# Fitting a minibinder to a DinB family protein

A stretch of neighboring helices, bordered by loops, forms the surface that this binder covers on a DinB family protein from a Planctomycetota bacterium. The binder has 63 residues and lays two helices across it.

Target sequence: MGKHHRPTYQGVCFMTAIEALTFSLHLSQGILLGTLSDLNDGDLSSRPVSGSNRLCWQLGHLILSERFLLGETGCSYPELPEGFADQHANNPEITTSEAPLAWTVADYTRLLQETRETSIASLGQMNEADLDKPNTGRLAPKAPTYGNLFELAAQHFIMHSGQVSVIRRKLGKPVLF

Starting binder: MLSEEERERKRLEAFEKAMYNLEMAKKYLKRFSSGDGDYEDYKKFMRYLFKFHKNLAAYFMYR

Folding the sequences together gives this model.
């Protein structure tokens, strides 16, 4: 911090990078969970377009992906239900499956909340220097530091919220937030 | 490899852009939440939010 310019923000005292990431994680959580708030369990089988992944898979993928990304920062998550990780694996056998739904909207909501809140709590125990620590995992080329990993986790929720919004419009549901 | 001066300049620029895009995203979120917004405002909100994330990621790249 000694040699770096203090962050500036129009007319407002100095948001830190930790504060910006924390806000981003809260906001992306609120957006995604808002999009789920009036769905029924049957909607989980919907696809935004033909050939895309089912909503249920996308929600499980978000849970697994965040735990993978931020596990590289030392974040420790509560144990997932038995079979959950395998049922949301990123491979064609799973992603193209039309198998009966095994999990409810309430299940995905709870796990998404638990995952994101654990991520936020872990970030809250870090200082600014921790964000510069190297990612030694396989995503290092795309996300070289802890800061990059937290940013990618927030971005990932936003990306999939867009997919859910497409599904909502196909289902005739209102735009929420 | 960028010089320290060039890296600092890019880092500052990225953070300033990130904060601008965050403020724009907040603006359209407010319109949307108040019931005045429509799907076009939602799309603008999401576009600005994505640009916020893009620039914040760049900030961390130059940090």
């Amino acid at each position: 911090m000694g040699k770096h310019h203090r962050p500036t923000y129009q007319g407002v005292c100095f948001m830190t990078a930790i504060e910006a990431l924390t806000f981003s994680l809260h906001l992306s959580q609120g957006i995604l969970l808002g999009t789920l708030s009036d769905l029924n369990d049957g909607d989980l089988s919907s696809r935004p377009v033909s050939g895309s992944n089912r909503l249920c898979w996308q929600l499980g993928h978000l849970i697994l992906s965040e735990r993978f990304l931020l596990g590289e920062t030392g974040c420790s998550y509560p144990e997932l239900p038995e079979g959950f990780a395998d049922q949301h694996a990123n491979n064609p056998e799973i992603t193209t499956s039309e198998a009966p739904l095994a999990w409810t909207v309430a299940d995905y909501t709870r796990l998404l909340q638990e995952t994101r809140e654990t991520s936020i709590a872990s970030l809250g125990q870090m200082n600014e220097a921790d964000l510069d620590k190297p990612n030694t995992g396989r995503l290092a080329p795309k996300a070289p530091t802890y800061g990059n990993l937290f940013e990618l986790a927030a971005q990932h929720f936003i990306m999939h919220s867009g997919q859910v919004s497409v599904i909502r419009r196909k289902l005739g549901k209102p735009v929420l937030f | 490899m960028l010089s320290e001066e060039e890296r600092e300049r890019k880092r500052l620029e990225a953070f300033e852009k990130a904060m601008y895009n965050l403020e724009m995203a907040k603006k359209y979120l407010k319109r949307f939440s108040s019931g005045d917004g429509d799907y076009e405002d939602y799309k603008k909100f999401m576009r600005y939010l994505f640009k916020f994330h893009k620039n914040l990621a760049a900030y961390f790249m130059y940090r």

All structures and binding outcomes here are computational estimates, and none has been measured. Each trial edits the baseline, meaning the best binder so far.

## Along the target's terminal loops

What does M19Q do to binder Met19, which rests against target Met15? It is predicted to improve binding and becomes the baseline. The binder shifts, and Gln19 meets target Phe14 and Met15, hydrogen bonding to the latter's backbone. Its amide probably anchors the loop in a way methionine cannot.

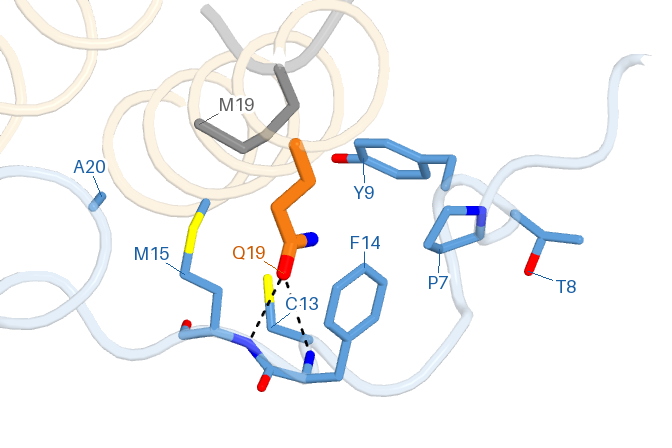
M19Q near target Phe14 and Met15, with the old side chain gray, the new one orange and target residues blue. These views use one predicted model apiece and draw its polar contacts as dashes; only those that persist from model to model count as bonds in the text.

Does Y20Q matter, given that binder Tyr20 has no lasting target contact? Predicted binding is essentially unchanged, so the baseline stays. Gln20 hydrogen bonds to target Tyr9, but binder Gln19 leaves target Phe14, perhaps cancelling the gain.

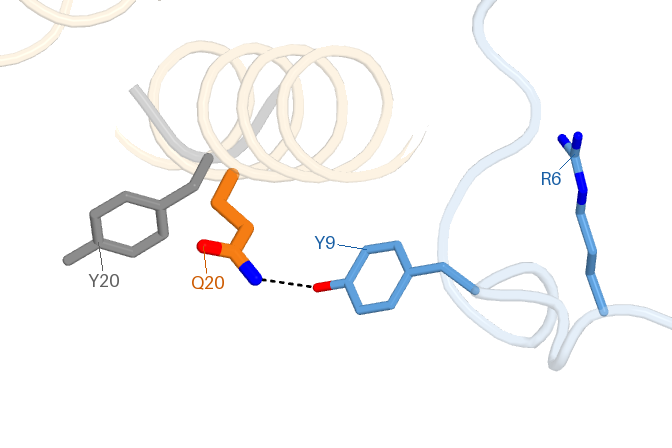
Y20Q beside target Arg6 and Tyr9.

How do F15Y and E16S fare, where binder Phe15 covers target Met15, Thr16, Ala17 and Ala20, and binder Glu16 touches target Tyr9? The modelled interaction gets much weaker, and no reliable pose emerges. Burying tyrosine's hydroxyl may be costly, though either edit could be responsible.

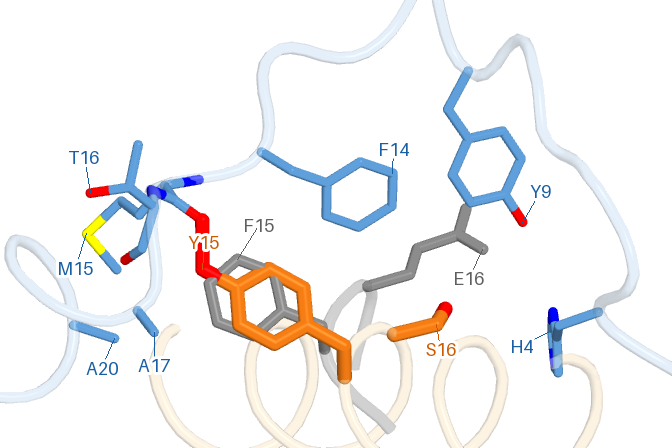
F15Y and E16S near target Tyr9, Met15 and Ala20.

What about E13V with Y42V? Binder Glu13 has no steady partner, while Tyr42 leans on target Leu176 and hydrogen bonds to its backbone. Expected affinity stays about level, and neither edit is kept. Neither valine engages the target, suggesting that the tyrosine's bond is dispensable.

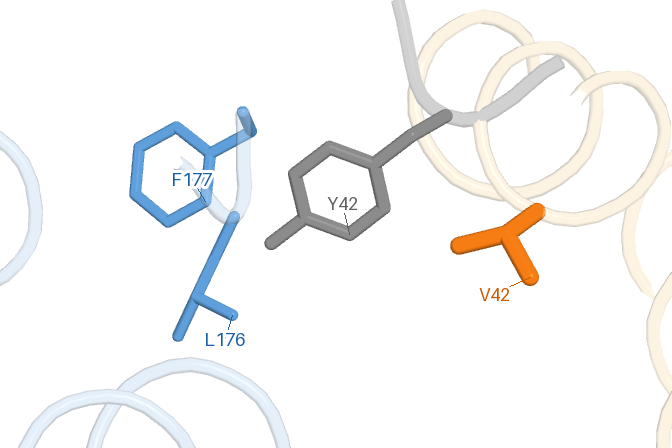
Y42V beside target Leu176 and Phe177.

## The helical face and its margins

What follows from F50Y and F60E? Binder Phe50 touches target Ile158, and binder Phe60 nestles among target Leu21, Leu131, Gly147 and Glu151. The pair is predicted to impair binding severely, leaving the binder's placement uncertain. A negative charge among leucines and beside a glutamate is a plausible cause, although F50Y may contribute.

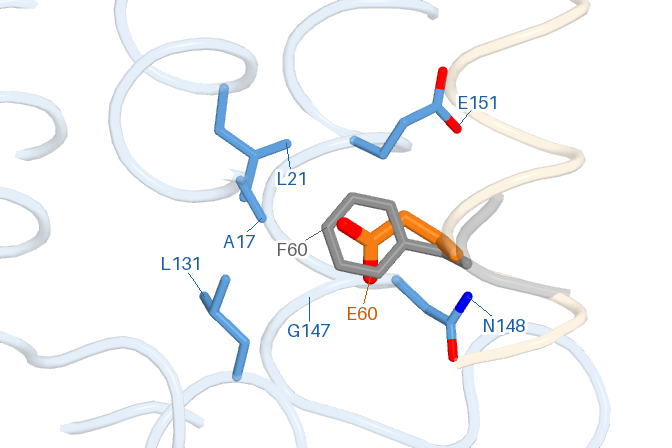
F60E, laid onto the earlier design's pose, among target Leu21, Leu131 and Glu151.

How does the binder take Y20L and L22I, when its Tyr20 sits free and its Leu22 meets target Met15 and Phe23? This is a poorer predicted binder. Leu20 finds no partner, and Ile22 retains only target Phe23. Isoleucine branches close to the backbone, which may suit this helix less well.

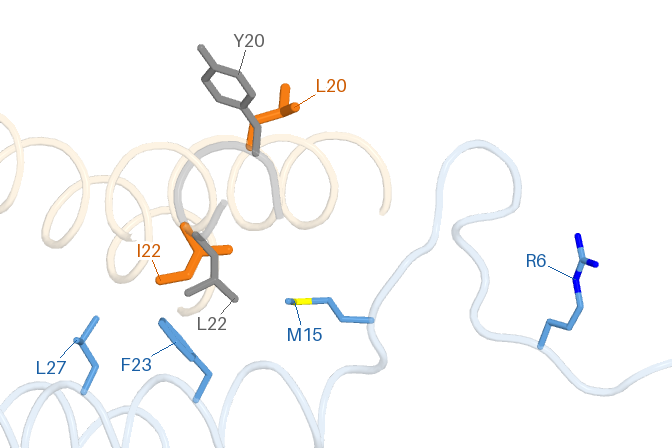
L22I and Y20L near target Arg6, Met15 and Phe23.

Can R9L and E13M make a difference when neither binder Arg9 nor Glu13 steadily touches the target? Predicted binding is reduced. The replacements also stay off the target, so the contacts do not explain the result.

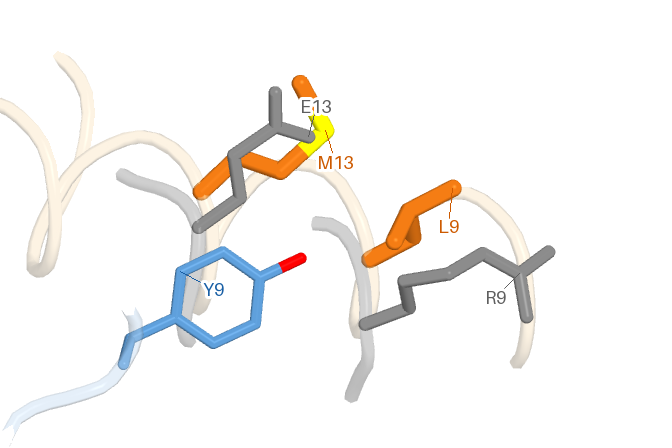
R9L and E13M with target Tyr9.

What happens with L49A and A58L? Binder Leu49 presses on target Leu27 and Ile31, while binder Ala58 makes no regular contact. The modelled interaction gets much stronger, and both edits join the baseline.

Ala49 only grazes target Ile31, and Leu58 stays clear of the interface. However, binder Phe45 and His53 now reach target Leu27, and His53 hydrogen bonds to the backbone of target Ser24. A smaller side chain may let the second helix settle closer, though a contribution from A58L cannot be excluded.

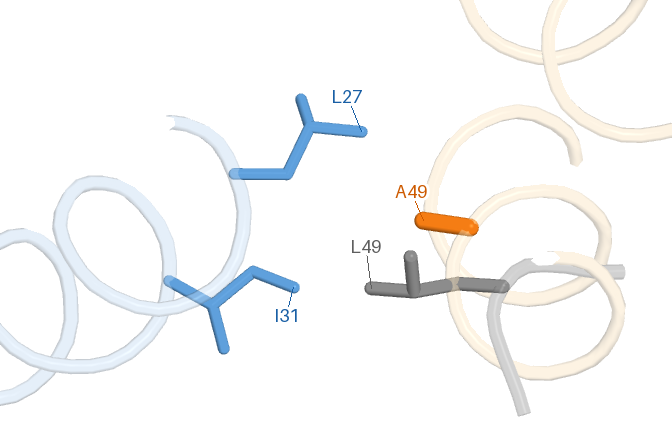
L49A facing target Leu27 and Ile31.

What do E16R and M46R bring, with binder Glu16 brushing target Phe14 and binder Met46 lying against target Ile31 and Phe177? Predicted binding hardly moves, and the baseline stands. Arg16 has no steady partner, while Arg46 keeps target Phe177, perhaps because its long hydrocarbon stem partly substitutes for methionine.

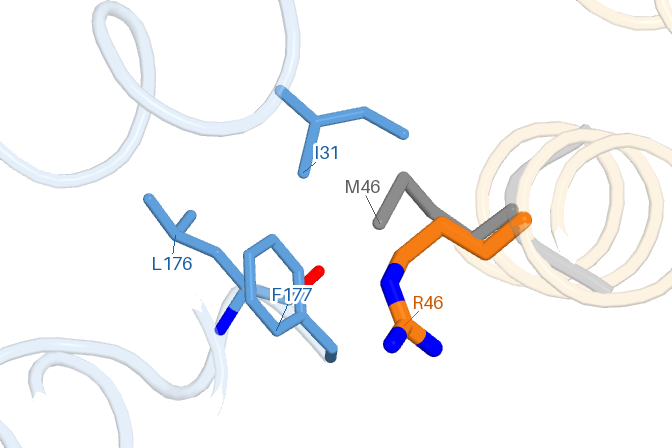
M46R near target Ile31, Leu176 and Phe177.

How do F15L and F60L compare with the original rings? Binder Phe15 covers target Met15, Ala17 and Ala20, and binder Phe60 occupies the patch around target Leu21 and Leu131. Expected affinity falls sharply. Leu15 contacts target Pro7 and Phe14 instead, and Leu60 holds only target Leu21 and Glu151. Hydrophobicity alone seems insufficient: at least one site probably needs a ring's breadth.

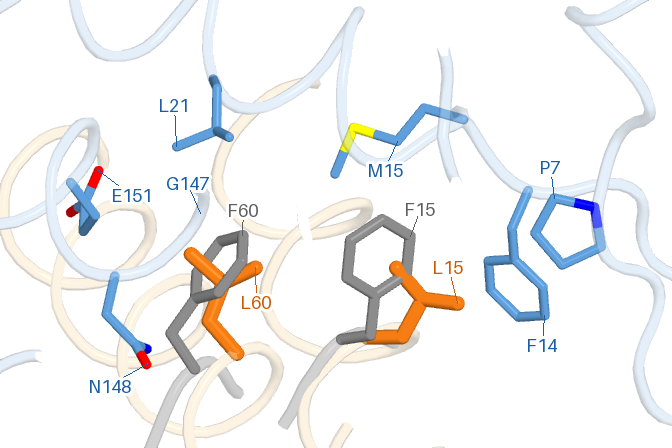
F60L and F15L with target Pro7, Phe14, Leu21 and Glu151.

Where do K26W and L56I lead, given that binder Lys26 lies on target Phe23 and binder Leu56 on target Ala20 and Leu21? The result is a far poorer predicted binder. Trp26 loses hold of the target, and Ile56 merely skims target Ala20, Leu21 and Glu151. Both shapes appear to fit badly, but their effects cannot be separated.

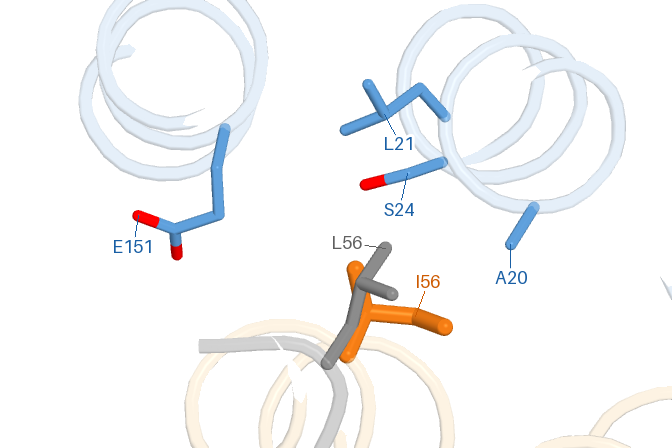
L56I near target Ala20, Leu21 and Glu151.

What does L56R alone do to that leucine's contact with target Ala20 and Leu21? It is expected to reduce affinity greatly, and no dependable pose is found. Although target Glu151 is nearby, this largely nonpolar spot probably cannot accommodate a long, charged side chain.

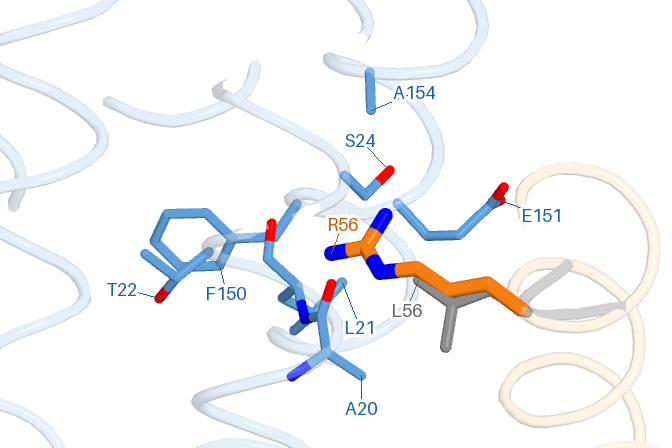
L56R, laid onto the earlier design's pose, near target Ala20, Leu21 and Glu151.

## Around the rim

What comes of F45M and R63K? Binder Phe45 touches target Leu27, while binder Arg63 forms a salt bridge with target Asp132 and a hydrogen bond to the backbone of target Glu128. Predicted binding drops steeply. Met45 loses contact, and Lys63 keeps the salt bridge without the backbone bond. The missing ring, the loss of arginine's forked hydrogen-bonding tip, or both could account for it.

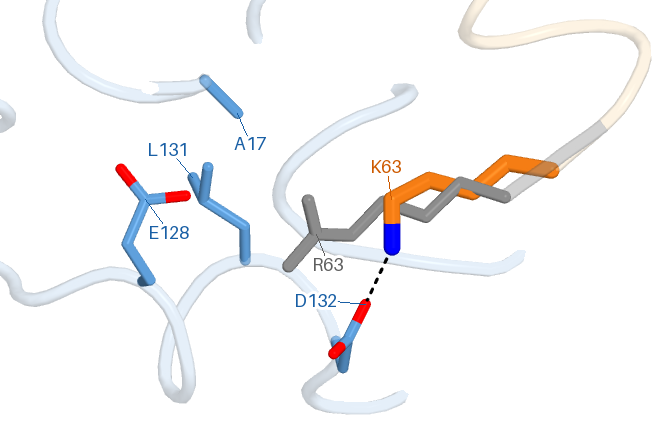
R63K beside target Glu128, Leu131 and Asp132.

How do Q19F and L22P play out? Binder Gln19 hydrogen bonds to the backbone of target Cys13 and Met15, and binder Leu22 touches target Met15 and Phe23. The modelled interaction becomes far weaker. In a shifted pose, Phe19 lies on target Phe14, Met15, Thr16 and Ala20, while binder Phe15 loses its usual patch. Pro22 retains only target Met15. Proline may distort the helix, and phenylalanine cannot replace the amide's bonds.

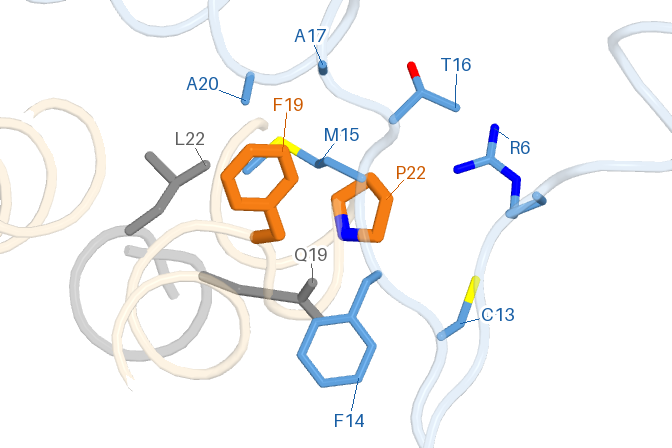
Q19F and L22P near target Cys13, Phe14, Met15 and Ala20.

## Around target Phe23 and Ser24

What is the effect of M46E and H53A? Binder Met46 contacts target Ile31 and Phe177, while binder His53 hydrogen bonds to target Ser24 and Gln155 and rests against Leu27 and Ile158. Together they are predicted to impair binding heavily. Glu46 just brushes target Leu176, and Ala53 has no lasting contact. Losing histidine's network is a likely cause, though glutamate may also be unwelcome on a greasy patch.

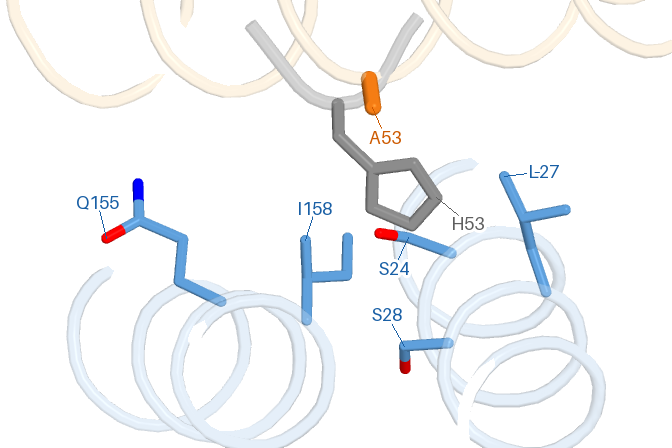
H53A facing target Ser24, Leu27, Gln155 and Ile158.

Does K54Q alter anything, with binder Lys54 only grazing target Gln155? Predicted binding is about the same, so the edit is left behind. Gln54 makes the same glancing contact, suggesting that the charge matters little.

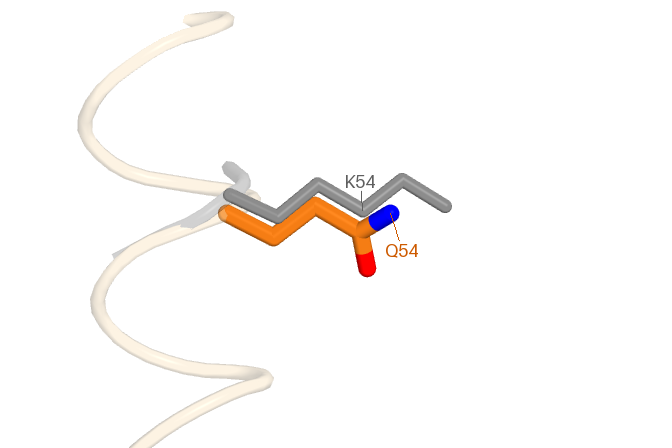
K54Q on the binder.

What do L22A and K26M change, where binder Leu22 and Lys26 share target Phe23 and the leucine also meets target Met15? They are expected to enhance affinity and enter the baseline. Ala22 sits against target Cys13, Phe14 and Phe23, Met26 keeps Phe23, and binder Gln19 now bonds to the backbone of target Phe14. Small, helix-friendly alanine may make room for the loop, while flexible methionine may suit the aromatic ring, but neither edit is tested alone.

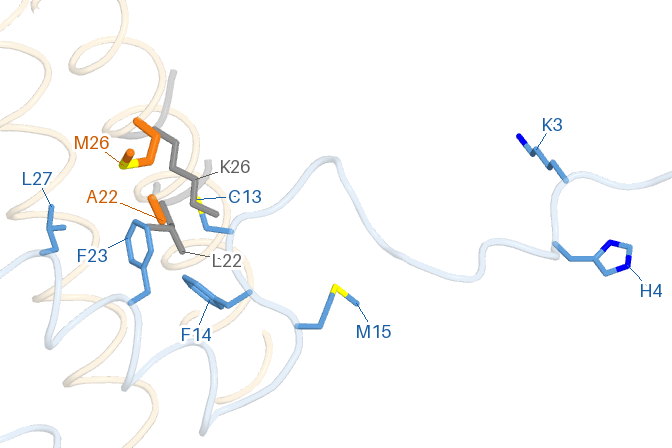
L22A and K26M near target Cys13, Phe14 and Phe23.

## The whole interface

The best design carries M19Q, L22A, K26M, L49A and A58L, and is a far better predicted binder than the start.

Final binder: MLSEEERERKRLEAFEKAQYNAEMAMKYLKRFSSGDGDYEDYKKFMRYAFKFHKNLALYFMYR

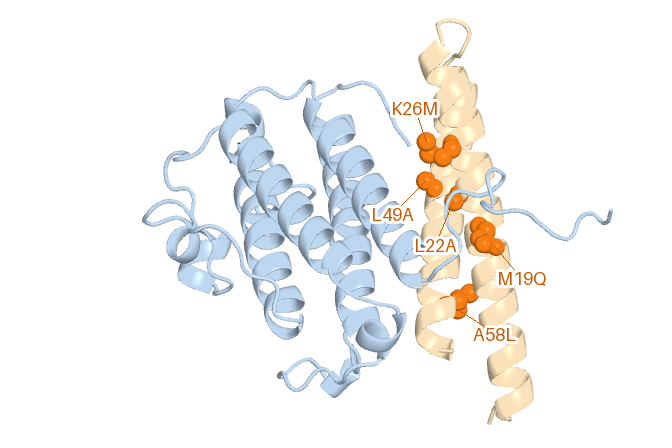
The final complex, with the target pale blue, the binder pale orange and side chains that differ from the start as orange spheres.

The predictions favor a closely fitted, mostly hydrophobic binder face: Phe15 by target Met15 and Ala20, Phe45 on target Leu27, Leu56 on target Ala20 and Leu21, and Phe60 by target Leu21 and Leu131. Polar anchors complete it, with binder Gln19 bonding to the target's loop backbone, His53 to target Ser24, and Arg63 to target Glu128 and Asp132. Much of this evidence comes from paired edits, so individual roles remain inferences.

Between these anchors, the models prefer small alanines at binder positions 22 and 49 and methionine at 26, while positions 42 and 54 appear tolerant. They argue against charge at 56 or 60, proline within the first helix, and casual swaps of similar side chains at the anchors, where shape seems to count as much as chemistry.